Student: The target is a ferric uptake regulator family protein from Mucilaginibacter: MRDLINEIKLRPISQVILKYLMDHREPVDAETIWLDVKANGATFSIGSIYGHLKRMEDAGIIVKVPKTDRKALYQYISSNA

The starting binder is a nanobody: EVQLLESGGGEVQPGGSLRLSCAASGFTSSDNHMSWYRQAPGKQREWVSIINSEGNTYYAESVKGRFTISRDNAKNTLYLQMSSLRAEDTAVYYCARTITFFDEDGNIVIEIYWGQGTLVTVKP

In silico complex, binder last:
């Protein structure tokens, strides 16, 4: 029974990114996420977005969806609440 | 009580096939984000395949085209059909249910419920 449940609290910026992806069900690239989230008052570098996205991908709550060879698109994988 | 019980692991030859099953109880698997992960000896647990509540499927690049995730809603059971197996696929395979919720302070929390795992060994 031990270690059958893992709990992850997201860092504040990761939460902002995830809430954005939950509201935008279509796949979207990292630069668009960064611009839209920044326009709503969040401050972080474009370079740091990939770290936030990678951590959430590793946790299995978002996926990369390759739409083109040049850009990865990211999408929230919904679960019913 | 939420429970996930994997089965179907075993030994296979390279190029072989195996189907893993995950019997879910305590919740309706088709209403949930369900996934398969694996953990090879000495490595971190990594995701393999995901099926979301809308039925969309996703695969890690290393297994794309060889593995198929599916579910049987009548049996509340998740499957992973594995084909063209290779030595690097040797791992303990885990079924997982992921939920996302808000805590008392409004923070997003992710809970991952794991099964106990089933061992898949691809002989050299």
């Amino acid at each position: 029974m031990r270690d059958l449940i893992n709990e992850i609290k997201l860092r504040p910026i990761s939460q902002v990114i995830l809430k954005y992806l939950m509201d935008h069900r279509e796949p979207v690239d990292a630069e668009t996420i960064w611009l839209d989230v920044k326009a709503n008052g969040a401050t972080f570098s474009i370079g740091s977005i990939y770290g936030h996205l990678k951590r959430m991908e590793d946790a299995g709550i978002i996926v990369k969806v390759p739409k083109t060879d040049r850009k990865a698109l990211y999408q929230y994988i919904s679960s019913n609440a | 009580e939420v429970q996930l019980l994997e089965s179907g692991g075993g030994e296979v030859q390279p190029g072989g096939s195996l189907r893993l099953s995950c019997a879910a109880s305590g919740f309706t698997s088709s209403d949930n984000h369900m996934s398969w992960y694996r953990q090879a000896p000495g490595k971190q647990r990594e995701w393999v395949s995901i099926i979301n509540s809308e039925g969309n499927t996703y695969y890690a690049e290393s297994v794309k085209g060889r593995f198929t995730i599916s579910r049987d809603n009548a049996k509340n059971t998740l499957y992973l059909q594995m084909s063209s197996l290779r030595a690097e696929d040797t791992a303990v395979y885990y079924c997982a249910r992921t939920i996302t919720f808000f805590d008392e302070d409004g923070n997003i929390v992710i809970e991952i419920y794991w099964g106990q795992g089933t061992l898949v060994t691809v002989k050299p």

Where do they meet?

Tutor: Numbering sequentially along each chain, with no antibody scheme, the binder's CDR3 pairs backbone to backbone with the target strand around N6 and I8, and reaches the helix bearing Q15 and K19. CDR1 and CDR2 cover a patch around target I77. All structures and mutation effects here are computed, not measured.

Student: Should I expect I50Y to boost binding?

Tutor: No, expect a decline. In CDR2, I50 rests against target G60 and I77. With tyrosine, the binder cannot be placed reliably; perhaps the ring is too bulky there.

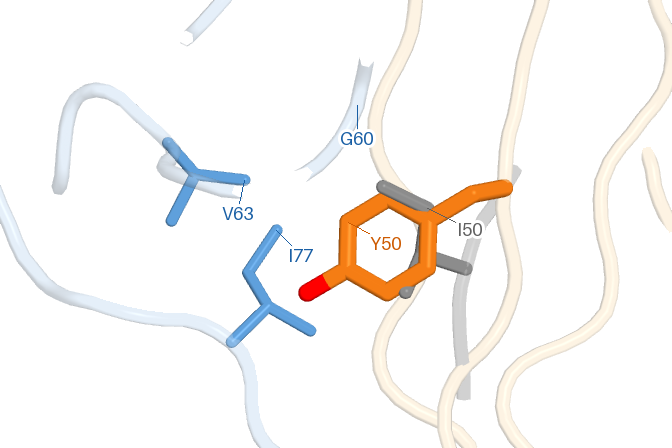
I50Y near target G60, V63 and I77, with the old side chain gray, the new one orange and target residues blue. Dashes in these pictures mark polar contacts in a single prediction; the discussion ignores those that don't recur across predictions.

Student: Does E111P weaken or strengthen the grip?

Tutor: It is predicted to weaken it. E111 in CDR3 lies against target E7, a like charge. Proline removes that charge but may distort the paired strand, and no dependable pose emerges.

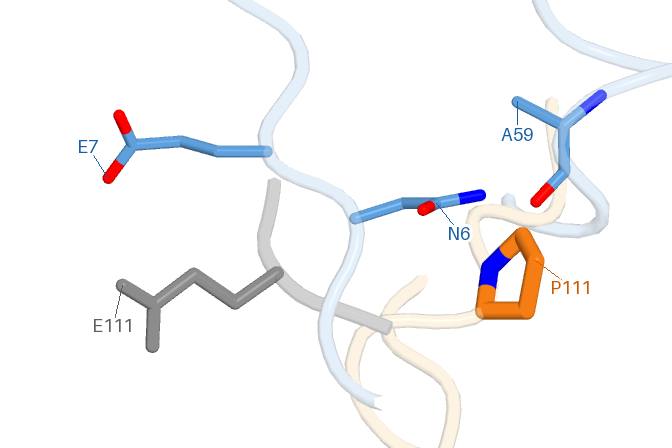
E111P laid onto the earlier design's pose, near target N6, E7 and A59.

Student: Do Y58I and V109Y make the binder stick better?

Tutor: No, predicted binding stays roughly where it was. CDR2 position 58 still touches target V63 and I77, and CDR3 position 109 still touches target E7 and K9, though binder F102 leaves target K19. Neither mutation is kept.

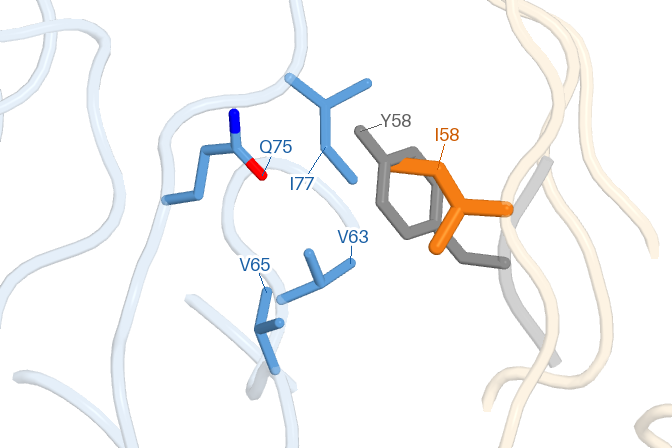
Y58I with target V63, V65, Q75 and I77.

Student: Against the best design so far, does the D31I and Y58L variant bind better?

Tutor: No, modelled binding declines. D31 in CDR1 only grazes target S79, while Y58 covers target V63 and I77. The variant's placement is uncertain, so contacts cannot tell us which mutation hurts.

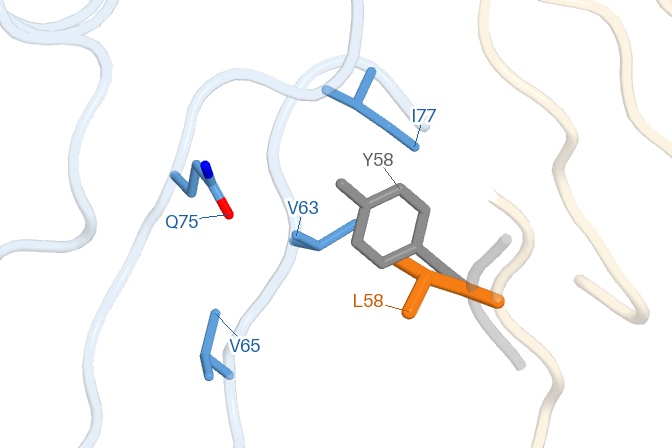
Y58L with target V63, V65, Q75 and I77.

Student: Is binding impaired by T100H with I110N?

Tutor: Yes, in the prediction, which gives no trustworthy pose. In CDR3, T100 hardly reaches target Y76, but I110 nestles against target L10 and I61 and pairs its backbone with I8. Polar asparagine plausibly suits that greasy spot poorly, though its effect is not isolated.

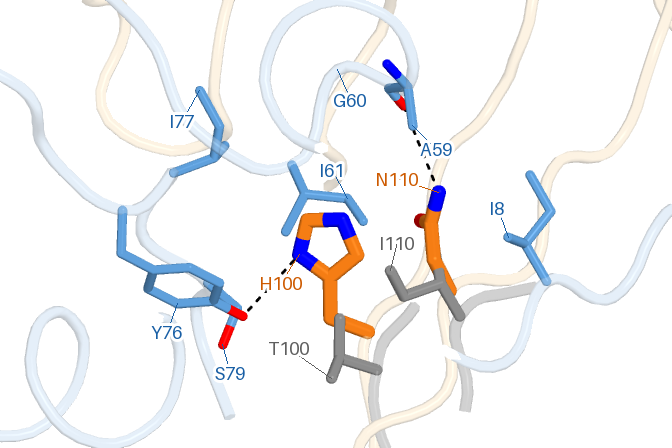
I110N and T100H with target I8, I61 and Y76.

Student: Should I expect a boost from D103Q with I110Y?

Tutor: No, expect a decline. Glutamine removes the charge behind CDR3's salt bridge from D103 to target K9, and tyrosine may crowd target L10 and I61. Without a reliable pose, either could be responsible.

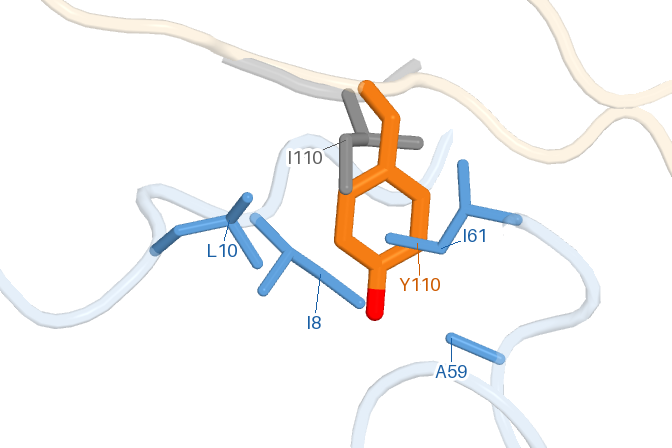
I110Y with target I8, L10, A59 and I61.

Student: Do Y58R and N107L loosen or tighten the grip?

Tutor: They loosen the predicted grip, leaving the pose in doubt. Arginine brings charge to where Y58 meets the target's hydrophobic V63 and I77, which may be costly. Leucine also replaces a polar CDR3 residue that brushes target Q15.

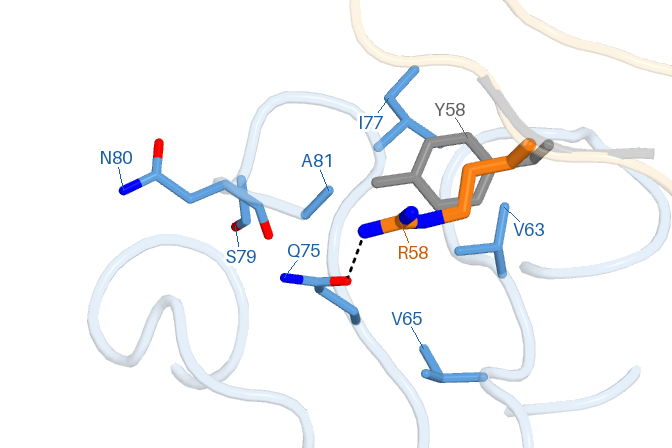
Y58R with target V63, V65, Q75 and I77.

Student: Does Y113D make the binder stick better?

Tutor: No, computed binding is about level. Y113 in CDR3 leans on target I5, whereas aspartate just skims L4. Binder W114 loses its backbone hydrogen bond to target L4, while binder Y37 gains a bond to target G60's backbone, possibly compensating. The starting design stays.

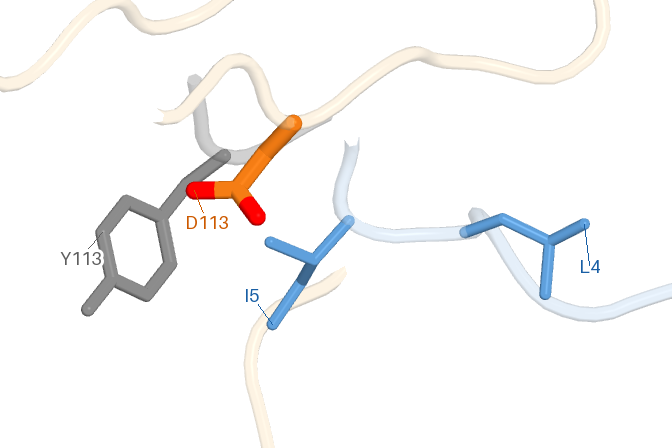
Y113D with target L4 and I5.

Student: Does I50R with Y58L improve on the best design so far?

Tutor: No, predicted binding falls, with no convincing pose. Both original CDR2 residues touch target I77, and a long, charged arginine may disrupt that nonpolar packing. Y58L could contribute too.

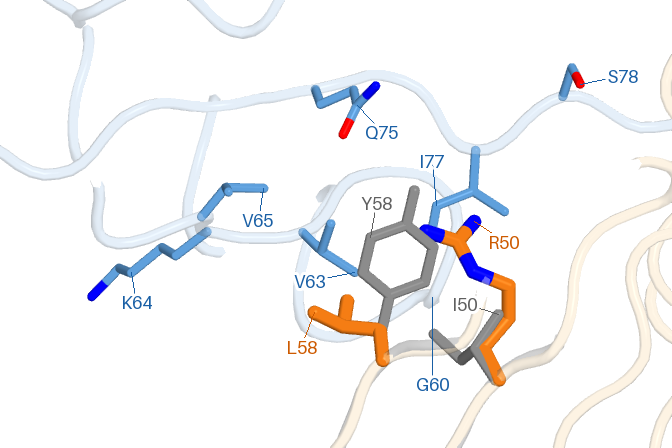
Y58L and I50R laid onto the earlier design's pose, near target G60, V63 and I77.

Student: Is binding impaired by I110W with I112L?

Tutor: Yes, it is expected to suffer. I112 in CDR3 holds target N6 through its backbone, which leucine could also do. I suspect tryptophan overfills I110's place beside target L10 and I61, but the new arrangement is unresolved.

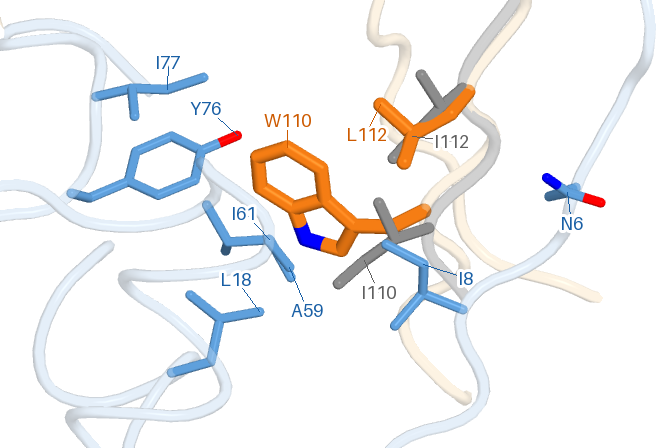
I110W and I112L with target N6, I8, L18 and I61.

Student: Should I expect I50W with F101K to boost binding?

Tutor: No, expect a decline. F101 in CDR3 has only a glancing contact with target E7. Tryptophan at 50 may fit poorly against target G60 and I77, echoing I50Y, although there is no firm pose to check.

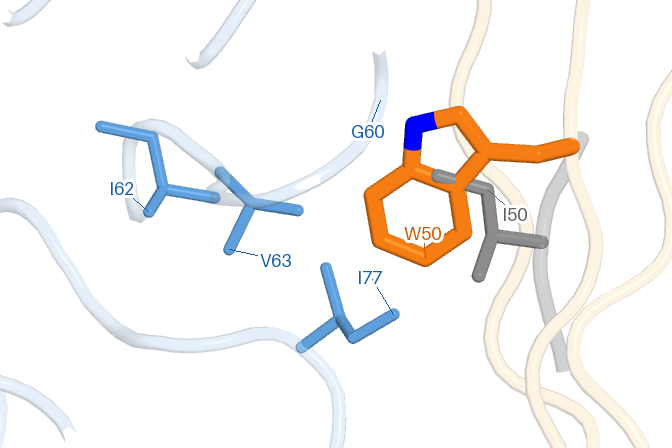
I50W with target G60, I62, V63 and I77.

Student: Do G106L and I110F weaken or strengthen the grip?

Tutor: They weaken the modelled grip and leave the placement unclear. G106 in CDR3 lightly touches target Q15 and K19, and leucine could restrict the loop. Phenylalanine keeps position 110 hydrophobic, but may be the wrong shape for target L10 and I61.

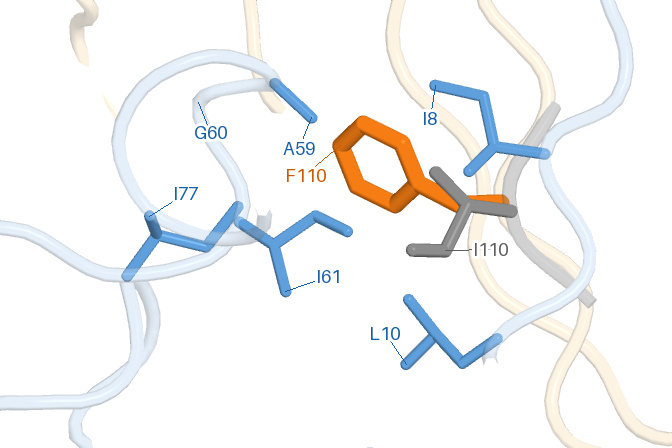
I110F with target I8, L10 and I61.

Student: Do F102W and I112N make it stick better?

Tutor: No, predicted binding barely moves. In CDR3, tryptophan keeps F102's contact with target K19 and adds M22. Asparagine preserves the backbone bond to target N6, which needs no particular side chain. Neither is carried forward.

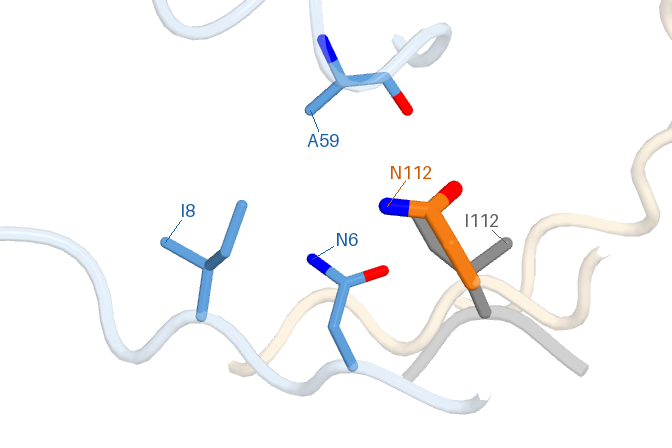
I112N with target N6, I8 and A59.

Student: Compared with the best design so far, does E111R improve binding?

Tutor: Yes, predicted binding improves greatly. Where glutamate sits beside the equally negative target E7, arginine forms a salt bridge and also lies against target I5. Elsewhere, binder W47 gains a hydrogen bond to target E57's backbone, and binder S53 gains one to target S79. Turning repulsion into attraction, without proline's backbone constraint, is the likely reason. E111R is kept.

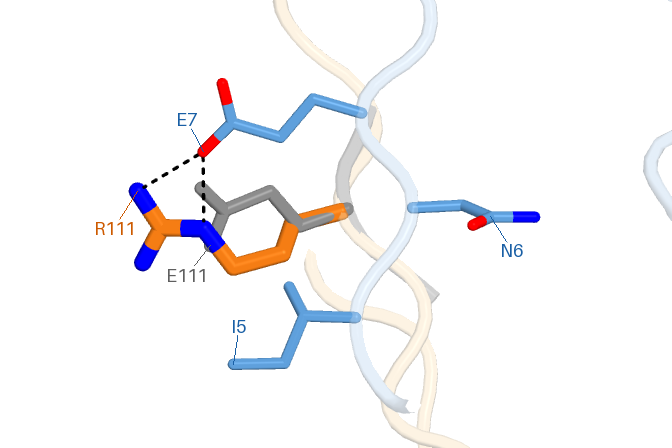
E111R with target I5, N6 and E7.

Student: Is binding impaired by adding H33L and N107D?

Tutor: Not at all; it is predicted to improve. In CDR1, leucine gives up histidine's hydrogen bond to target G60's backbone but still contacts I77 and S78. Aspartate keeps the hydrogen bond that N107 now makes to target Q15 and adds a salt bridge to K9. That bridge is a plausible cause, though neither mutation is tested alone. Both join E111R.

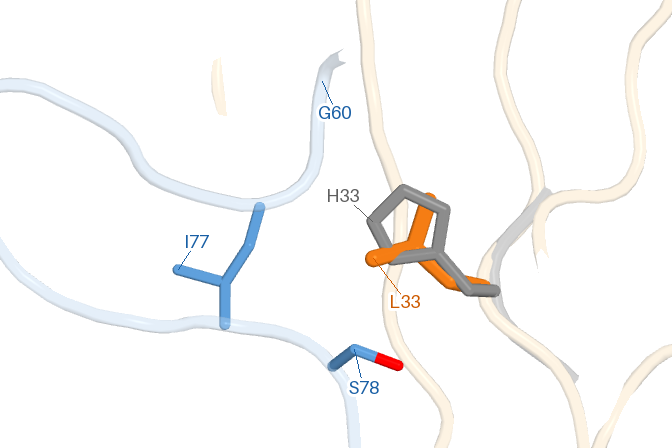
H33L with target G60, I77 and S78.

Student: Should I expect a boost from I50Y with I108Q?

Tutor: No, expect a steep decline. I108 in CDR3 sits among target L10, Q15, L18 and K19; glutamine loses the last two and the backbone hydrogen bond to Q15. Y50 still touches target G60 and I77. Binder I110 and I112 gain contact with target A59, but framework Y37 and W47 lose their hydrogen bonds to the target's backbone. Lost hydrophobic packing probably matters, yet I50Y is also unfavorable alone. Both are dropped.

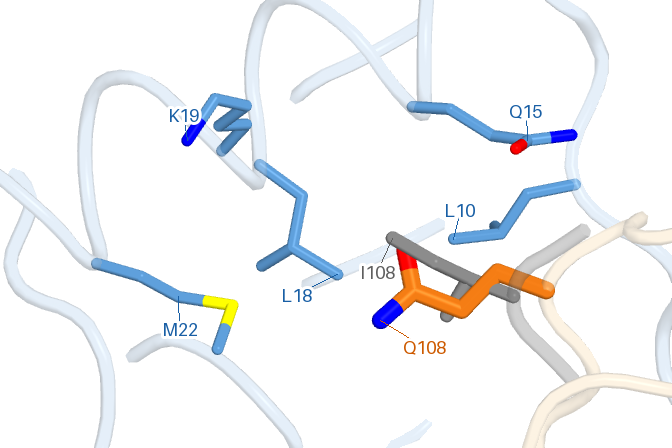
I108Q with target L10, Q15, L18, K19 and M22.

Student: Do D107Y and I112Y weaken or strengthen the grip?

Tutor: Neither; the predicted grip is essentially unchanged. Y107 stays against target K9 and Q15 but forfeits the salt bridge and hydrogen bond. Y112 keeps its backbone pairing, adds contact with target N6 and I8, and hydrogen-bonds to A59's backbone. Loss and gain may cancel, and neither mutation is kept.

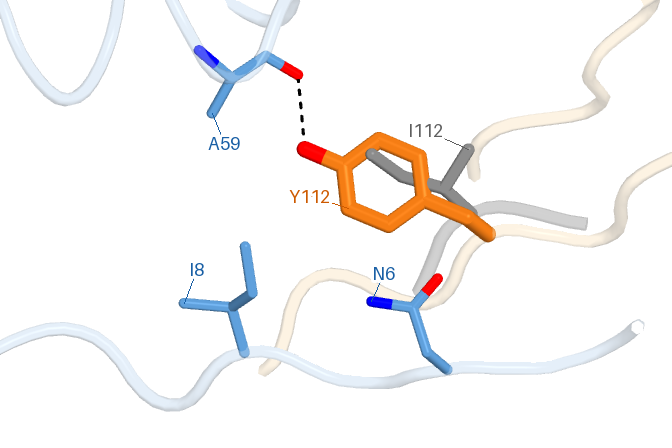
I112Y with target N6, I8 and A59.

Student: Which design is best overall?

Tutor: The one carrying H33L, N107D and E111R, with a confidently modelled interface and far better predicted binding than the start: EVQLLESGGGEVQPGGSLRLSCAASGFTSSDNLMSWYRQAPGKQREWVSIINSEGNTYYAESVKGRFTISRDNAKNTLYLQMSSLRAEDTAVYYCARTITFFDEDGDIVIRIYWGQGTLVTVKP

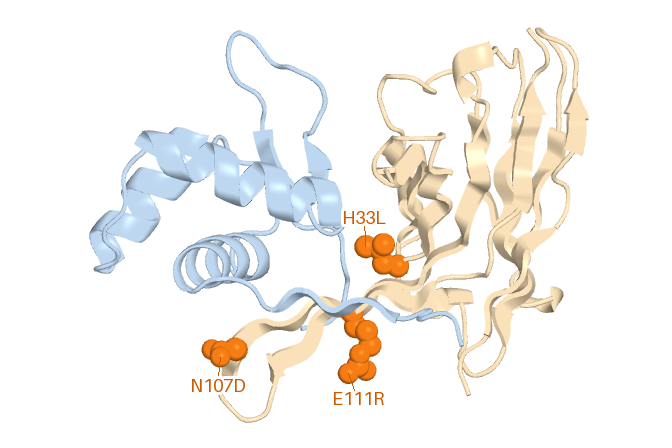
The final complex, with the target pale blue, the binder pale orange and the side chains of H33L, N107D and E111R as orange spheres.

Student: What does this target want from a binder?

Tutor: The predictions favor a strand in which binder residues 108, 110, 112 and 114 pair with the backbone of target L10, I8, N6 and L4. They favor complementary charges alongside it, most clearly arginine at 111 facing target E7, and more tentatively aspartates at 103 and 107 facing target K9.

They also favor keeping isoleucine at binder positions 50, 108 and 110, with L33 and Y58 helping to cover target I77. Binder positions 102, 109, 112 and 113 look more tolerant. Avoid a negative charge or proline at 111, aromatic or charged replacements at 50, aromatic or polar ones at 110, and glutamine at 108, remembering that much of this evidence comes from paired mutations.